Client: The target is UPF0125 protein CEK71_16940, from Pseudomonadota.

Target sequence: MSEPLHIEVGYATPDRQFLITVELPAPATAAAAVHASGITQQCPELAEASLNVGIFGRMVSLTQPLKDGDRVEIYRPLYHDPKEARRQRAAK

Starting binder: SPRDRVLRALRRLVRRLARRGIPVTIVEVDADPTGVVVLVRLPSGRRIFFQAPPDGDVDELEAAIRRQ

The two are predicted to dock like this:
């Protein structure tokens, strides 16, 4: 049996910060890590949006093959906050 | 740069927390197209993953650290 990959999945909101460790059979993709973490179930906004992910600050596709020790970083999706949206329109 | 703004703000926060007996270690600060990824380590050894806005506002991170 091949050894599993140890992957971290990171995501943060103003009130919750997630850094979740998952083990995945090799080979695995960034998408598989996000799924295995269960984070989209805990954060429904992630299930409703296209995910932007990176590894150590570098944007990657969800099909990116992972290496042991990688951290998949989920960048906060653009969220419609009425106060934030009003401020953005005023800047226009 | 957004990384430099966040890093400066984060260093000020870390110094302030250290004076209050909460030594926090900066593990990573990496710019991405949407903001700045921050990873810090608490005195407990626990790490907090955070995304800072590019303007250098670290208030949400400070709140997260203090909740620990």
């Amino acid at each position: 049996m091949s050894e599993p990959l140890h992957i971290e999945v990171g995501y943060a909101t103003p009130d919750r910060q997630f850094l979740i460790t998952v083990e995945l059979p090799a080979p695995a993709t960034a998408a598989a890590a996000v799924h295995a973490s269960g984070i989209t179930q805990q954060c429904p906004e992630l299930a409703e949006a296209s995910l932007n992910v990176g590894i150590f600050g570098r944007m990657v596709s969800l099909t990116q093959p992972l290496k042991d020790g990688d951290r998949v970083e989920i960048y906060r999706p653009l969220y419609h906050d009425p106060k934030e949206a009003r401020r953005q329109r005023a800047a226009k | 740069s957004p990384r430099d703004r966040v890093l400066r703000a984060l260093r000020r926060l870390v110094r302030r927390l250290a004076r209050r007996g909460i030594p926090v270690t900066i593990v990573e600060v990496d710019a991405d197209p949407t903001g700045v990824v921050v990873l810090v380590r608490l005195p407990s050894g626990r790490r907090i993953f955070f995304q800072a806005p590019p303007d250098g506002d670290v208030d949400e991170l400070e709140a997260a650290i203090r909740r620990q």

Consultant: Every structure and outcome here comes from computational prediction, not from an experiment.

Client: What does Glu60→Ile in the binder do to the strength of the complex?

Consultant: It is predicted to weaken it. Glu60, on the binder's second helix, rests against target Pro14 and forms a salt bridge with target Arg76. Isoleucine cannot pair with that charge, a possible cause, though the variant has no reliable pose to inspect.

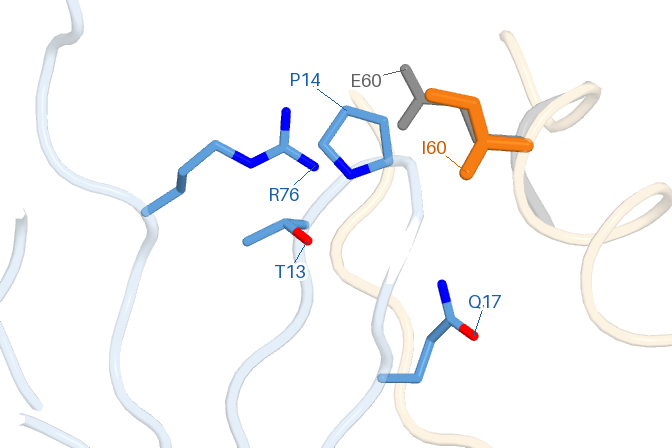
Glu60→Ile laid onto the incumbent's pose near target Pro14 and Arg76, with the old side chain gray, the new one orange and target residues blue. Only one of the repeated predictions is pictured each time, with dashes for its possible hydrogen bonds; the text goes by what most predictions agree on, which may be fewer bonds.

Client: Does Glu28→Gln leave binding unchanged?

Consultant: Yes, predicted binding is about the same. On the binder's first strand, Glu28 pairs with target Arg71 but lies near the target's negative Glu73. Glutamine hydrogen-bonds to both, so losing an attraction and a repulsion may balance out.

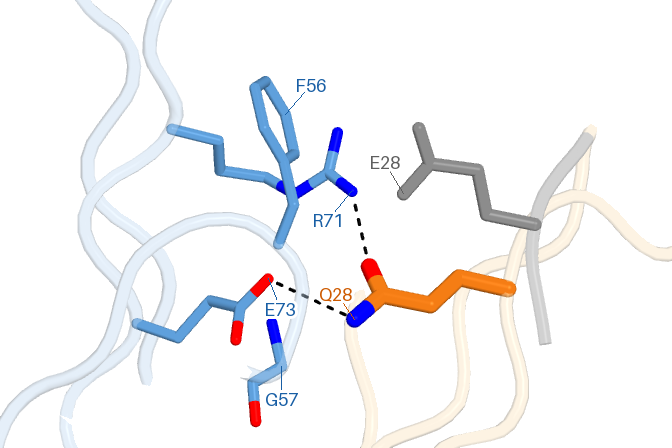
Glu28→Gln beside target Arg71 and Glu73.

Client: In which direction does Thr34→Tyr push binding?

Consultant: Sharply upward in the prediction, making this design the incumbent. Thr34, in a binder loop, only grazes target Tyr75. Tyrosine hydrogen-bonds to target Asn52 and lies against Asn52, Tyr75, Arg76 and Pro77, while binder Phe49 gains contact with target Ala12. The ring probably covers surface that threonine cannot reach.

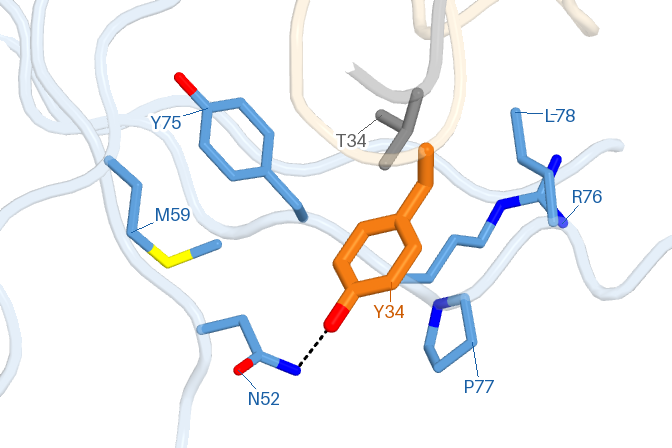
Thr34→Tyr among target Asn52, Tyr75, Arg76 and Pro77.

Client: Is the Arg47→Tyr design predicted to bind less well than the incumbent?

Consultant: Yes, much weaker binding is predicted. Arg47, on the binder's third strand, makes a salt bridge with target Glu8 and leans on target Leu19. The variant cannot be placed with confidence, but the missing positive charge is a plausible cause.

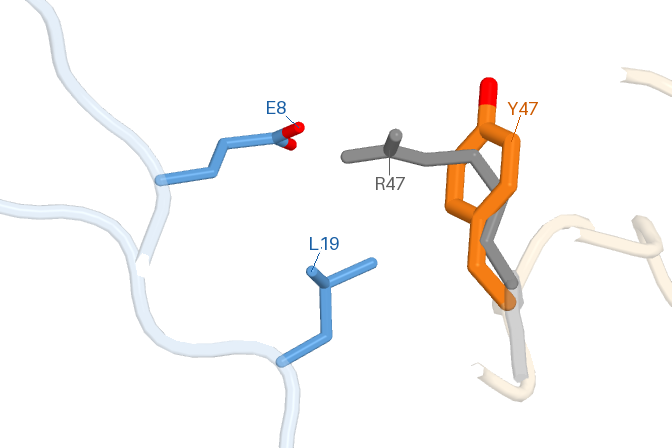
Arg47→Tyr laid onto the incumbent's pose, with target Glu8 and Leu19.

Client: What does Pro53→Val do to the strength of the complex?

Consultant: Nothing notable is predicted. Valine in this binder loop sits against target Leu78, which proline only brushes, but the closer contact brings no evident benefit. Proline stays.

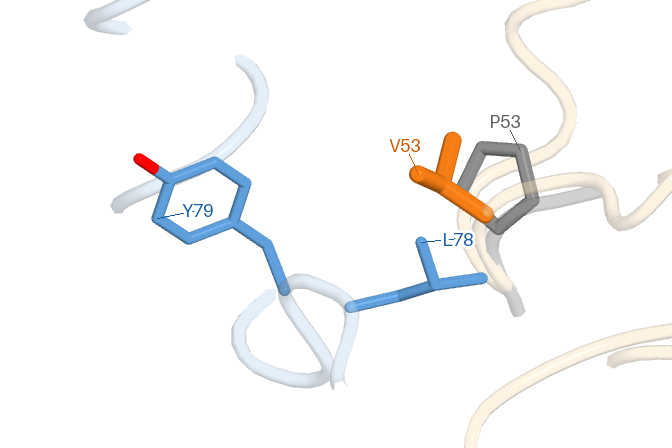
Pro53→Val near target Leu78 and Tyr79.

Client: Does Glu28→Asp leave binding unchanged?

Consultant: No, predicted binding goes up, and Asp28 joins Tyr34 in the incumbent. The shorter side chain keeps the salt bridge to target Arg71 without crowding target Glu73. Binder Arg47 also no longer sits close to target Arg71. Reduced repulsion between like charges may explain the gain.

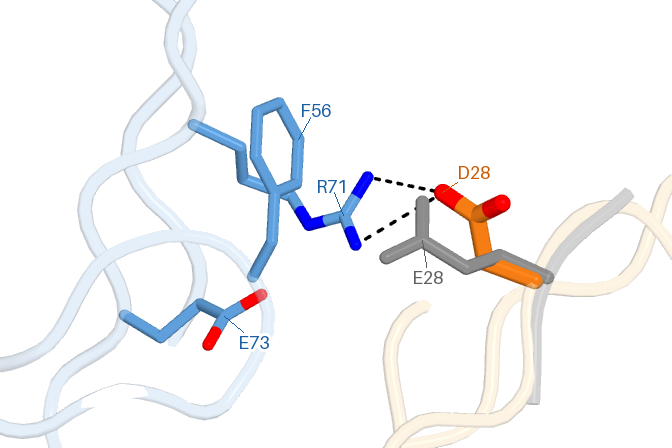
Glu28→Asp with target Phe56, Arg71 and Glu73.

Client: In which direction does Gln51→Leu push binding?

Consultant: Steeply downward, as modelled. Gln51, on the binder's third strand, touches target Tyr75 and Leu78 and hydrogen-bonds to the backbone of target Arg76. Leucine retains only the Tyr75 contact. Its nonpolar side chain cannot make that hydrogen bond, which likely contributes to the loss.

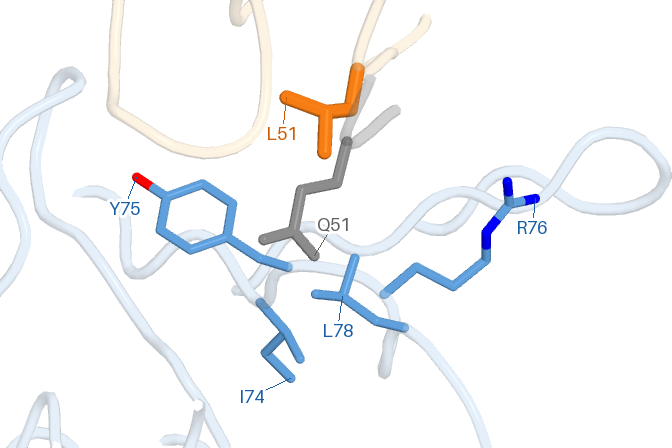
Gln51→Leu beside target Tyr75, Arg76 and Leu78.

Client: Would the Ala64→Tyr design be expected to bind less well than the incumbent?

Consultant: Yes, far weaker binding is expected. Ala64, on the binder's second helix, sits against target Gln17. Tyrosine keeps that contact and adds a hydrogen bond, and binder Pro53 and Asp55 reach target His80. However, binder Arg67 loses its hydrogen bonds to the backbone of target Pro14 and Asp15, suggesting that the bulky ring disturbs the helix's fit.

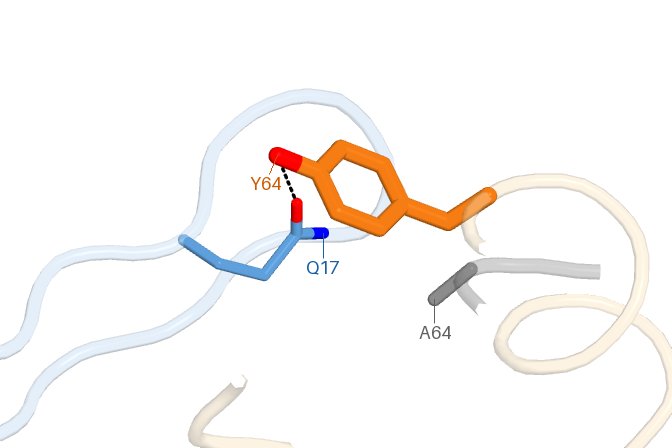
Ala64→Tyr next to target Gln17.

Client: What does Ala64→Gln do to the strength of the complex?

Consultant: It greatly weakens the modelled complex. Glutamine still touches target Gln17 and adds a hydrogen bond to the backbone of target Thr13, so the contacts don't explain the drop. Since both larger residues fare badly, I infer that this position suits a small one.

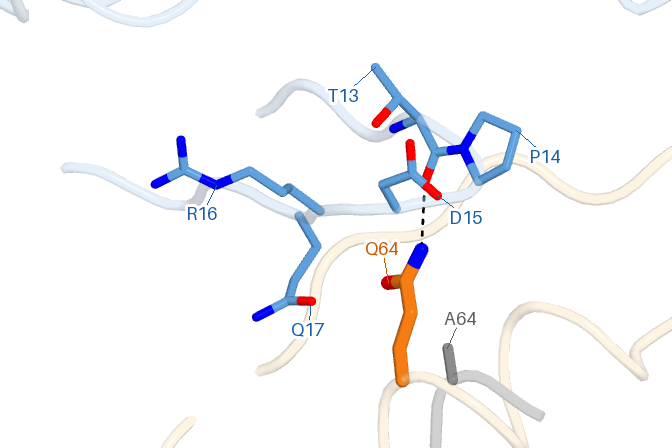
Ala64→Gln with the target stretch from Thr13 to Gln17.

Client: Does Asp32→Thr leave binding unchanged?

Consultant: No, computed binding goes up, and Thr32 is carried into the incumbent. Either residue in this binder loop touches target Gly57 and Tyr75. The difference appears next door: binder Pro33 leaves target Tyr75, gains a backbone-to-backbone hydrogen bond with target Asp81, and meets Glu84 and Ala85 on a target helix. That apparently outweighs the contacts lost between binder Tyr34 and target Arg76, and between binder Gln51 and target Leu78.

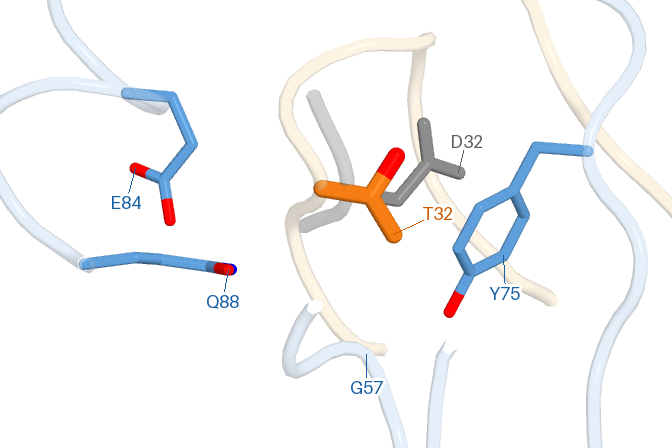
Asp32→Thr, the old binder laid onto the new pose, with target Gly57, Tyr75, Glu84 and Gln88.

Client: In which direction does Tyr34→Val push binding?

Consultant: Downward, by prediction. In the incumbent, Tyr34 spans target Asn52, Met59, Tyr75, Pro77 and His80, whereas valine reaches only Tyr75. Binder Pro33 also loses its hold on target Asp81, Glu84 and Ala85. Like threonine, valine seems too short for this surface.

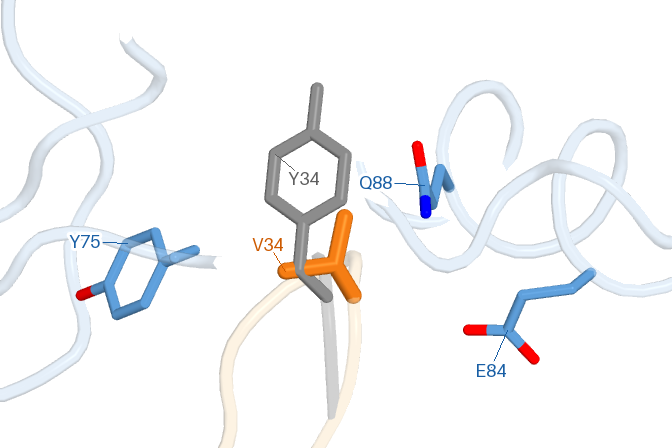
Tyr34→Val, the old binder laid onto the new pose, with target Tyr75, Glu84 and Gln88.

Client: Is the Asp28→Glu design predicted to bind less well than the incumbent?

Consultant: No, comparable binding is predicted, and Asp28 stays. Glutamate keeps the salt bridge to target Arg71 but again approaches target Glu73, while binder Arg47 again nears Arg71. Binder Phe49 and Phe50 lose contact with target Arg71 and Gln17, respectively. The contacts don't explain why aspartate's earlier advantage fades with Thr32 present.

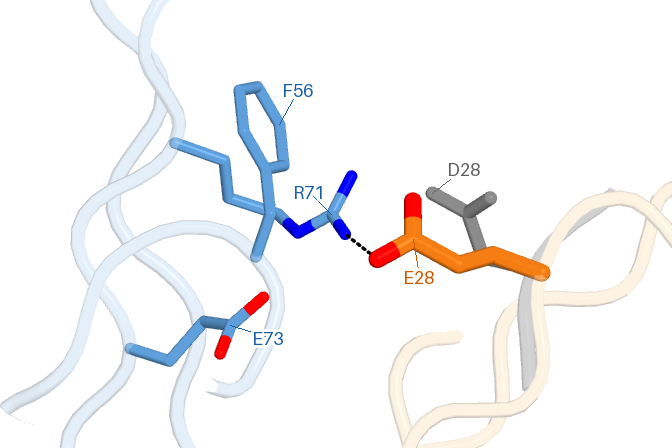
Asp28→Glu with target Phe56, Arg71 and Glu73.

Client: What does Phe49→Asp do to the strength of the complex?

Consultant: It is predicted to weaken it severely. From the binder's third strand, Phe49 lies across the target's strands at Gly10, Tyr11, Leu19, Arg71 and Glu73. No dependable pose emerges for aspartate, which presumably sacrifices that broad packing and puts a negative charge near target Glu73.

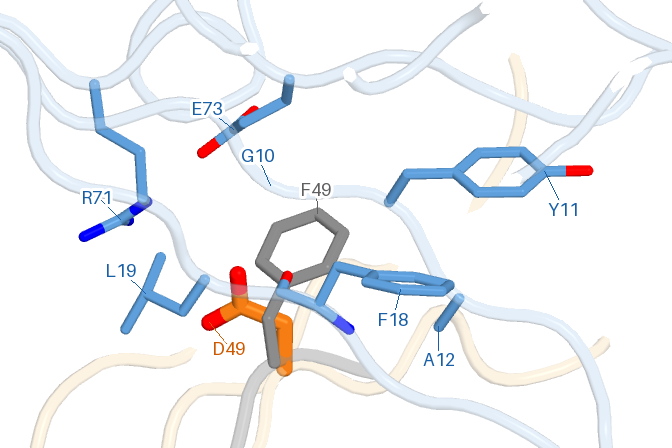
Phe49→Asp laid onto the incumbent's pose, with target Gly10, Tyr11, Leu19, Arg71 and Glu73.

Client: Does Arg67→Asn leave binding unchanged?

Consultant: Yes, it is essentially unchanged in the prediction, so arginine stays. Arg67, on the binder's second helix, hydrogen-bonds to the backbone of target Pro14. Asparagine makes no lasting contact, and binder Phe50 parts from target Gln17, so both interactions look dispensable. This also cautions against blaming the Ala64→Tyr result on Arg67's lost bonds alone.

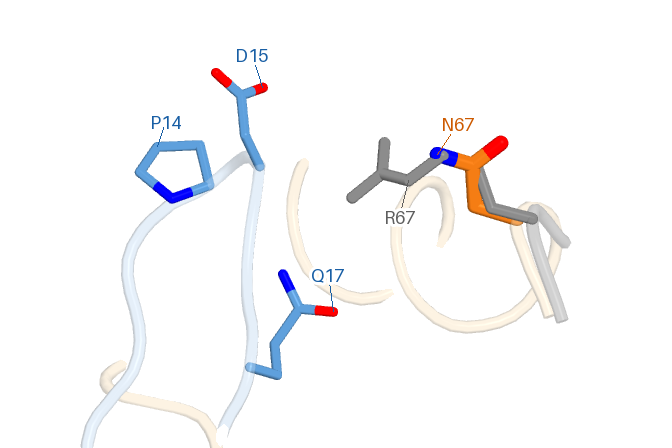
Arg67→Asn near target Pro14, Asp15 and Gln17.

Client: In which direction does Gln51→Glu push binding?

Consultant: Downward, as computed. Glutamate keeps the contact with target Tyr75 and the hydrogen bond to target Arg76's backbone. It adds a bond from its own backbone to Arg76, and packs against target Tyr79 instead of Arg76. But binder Pro33 loses target Asp81, Glu84 and Ala85, so the new charge may cost binding indirectly, by altering the fit elsewhere.

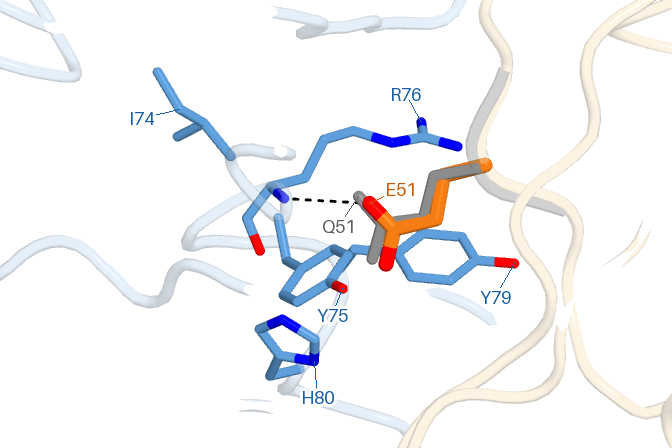
Gln51→Glu, the old binder laid onto the new pose, with target Tyr75, Arg76 and Tyr79.

Client: Would the Asp28→Gly design be expected to bind less well than the incumbent?

Consultant: No, similar binding is expected, and the incumbent stands. Glycine gives up the salt bridge with target Arg71 and makes no consistent contact, which suggests that the bridge contributes little in this design.

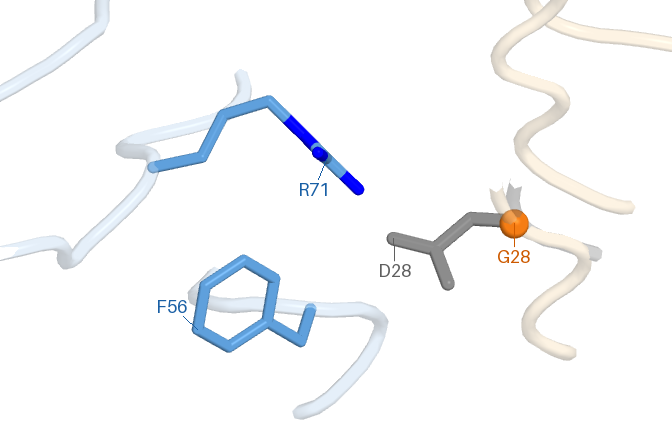
Asp28→Gly near target Phe56 and Arg71.

Client: Which design is best overall?

Consultant: The one carrying Glu28→Asp/Asp32→Thr/Thr34→Tyr. It is predicted to bind far better than the start, and its interface is modelled with confidence.

Its sequence: SPRDRVLRALRRLVRRLARRGIPVTIVDVDATPYGVVVLVRLPSGRRIFFQAPPDGDVDELEAAIRRQ

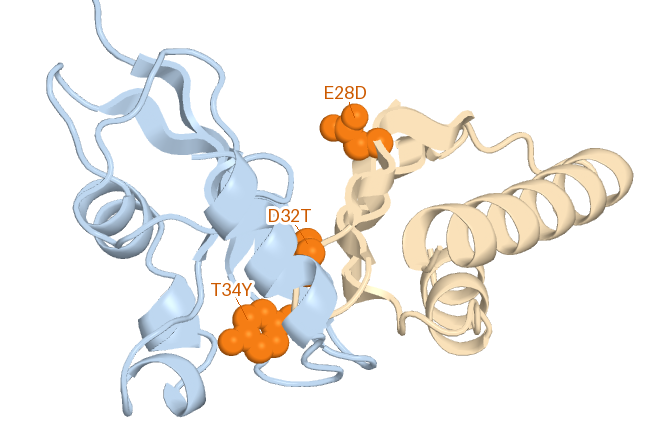
The whole final complex, target pale blue and binder pale orange, with the side chains from Glu28→Asp/Asp32→Thr/Thr34→Tyr as orange spheres.

Client: What does this target want from a binder?

Consultant: On the binder's third strand, the predictions favor positive Arg47 facing target Glu8, aromatic Phe49 across the target's strands, and neutral, polar Gln51 bonding to the backbone of target Arg76. In the binder's loop, they favor a large ring at 34, covering the target around Tyr75 and Pro77, and threonine over aspartate at 32, with Pro33 reaching target Asp81 and the nearby helix. On the binder's second helix, they favor small Ala64 and glutamate over isoleucine at 60.

Binder positions 53 and 67 tolerate the edits tried, as does 28, where aspartate's edge shows only before Thr32 arrives. The predictions argue against enlarging 64, shrinking 34, replacing Arg47 with tyrosine, putting an acid at 49 or 51, or making 51 nonpolar. An added hydrogen bond alone is no assurance of better predicted binding.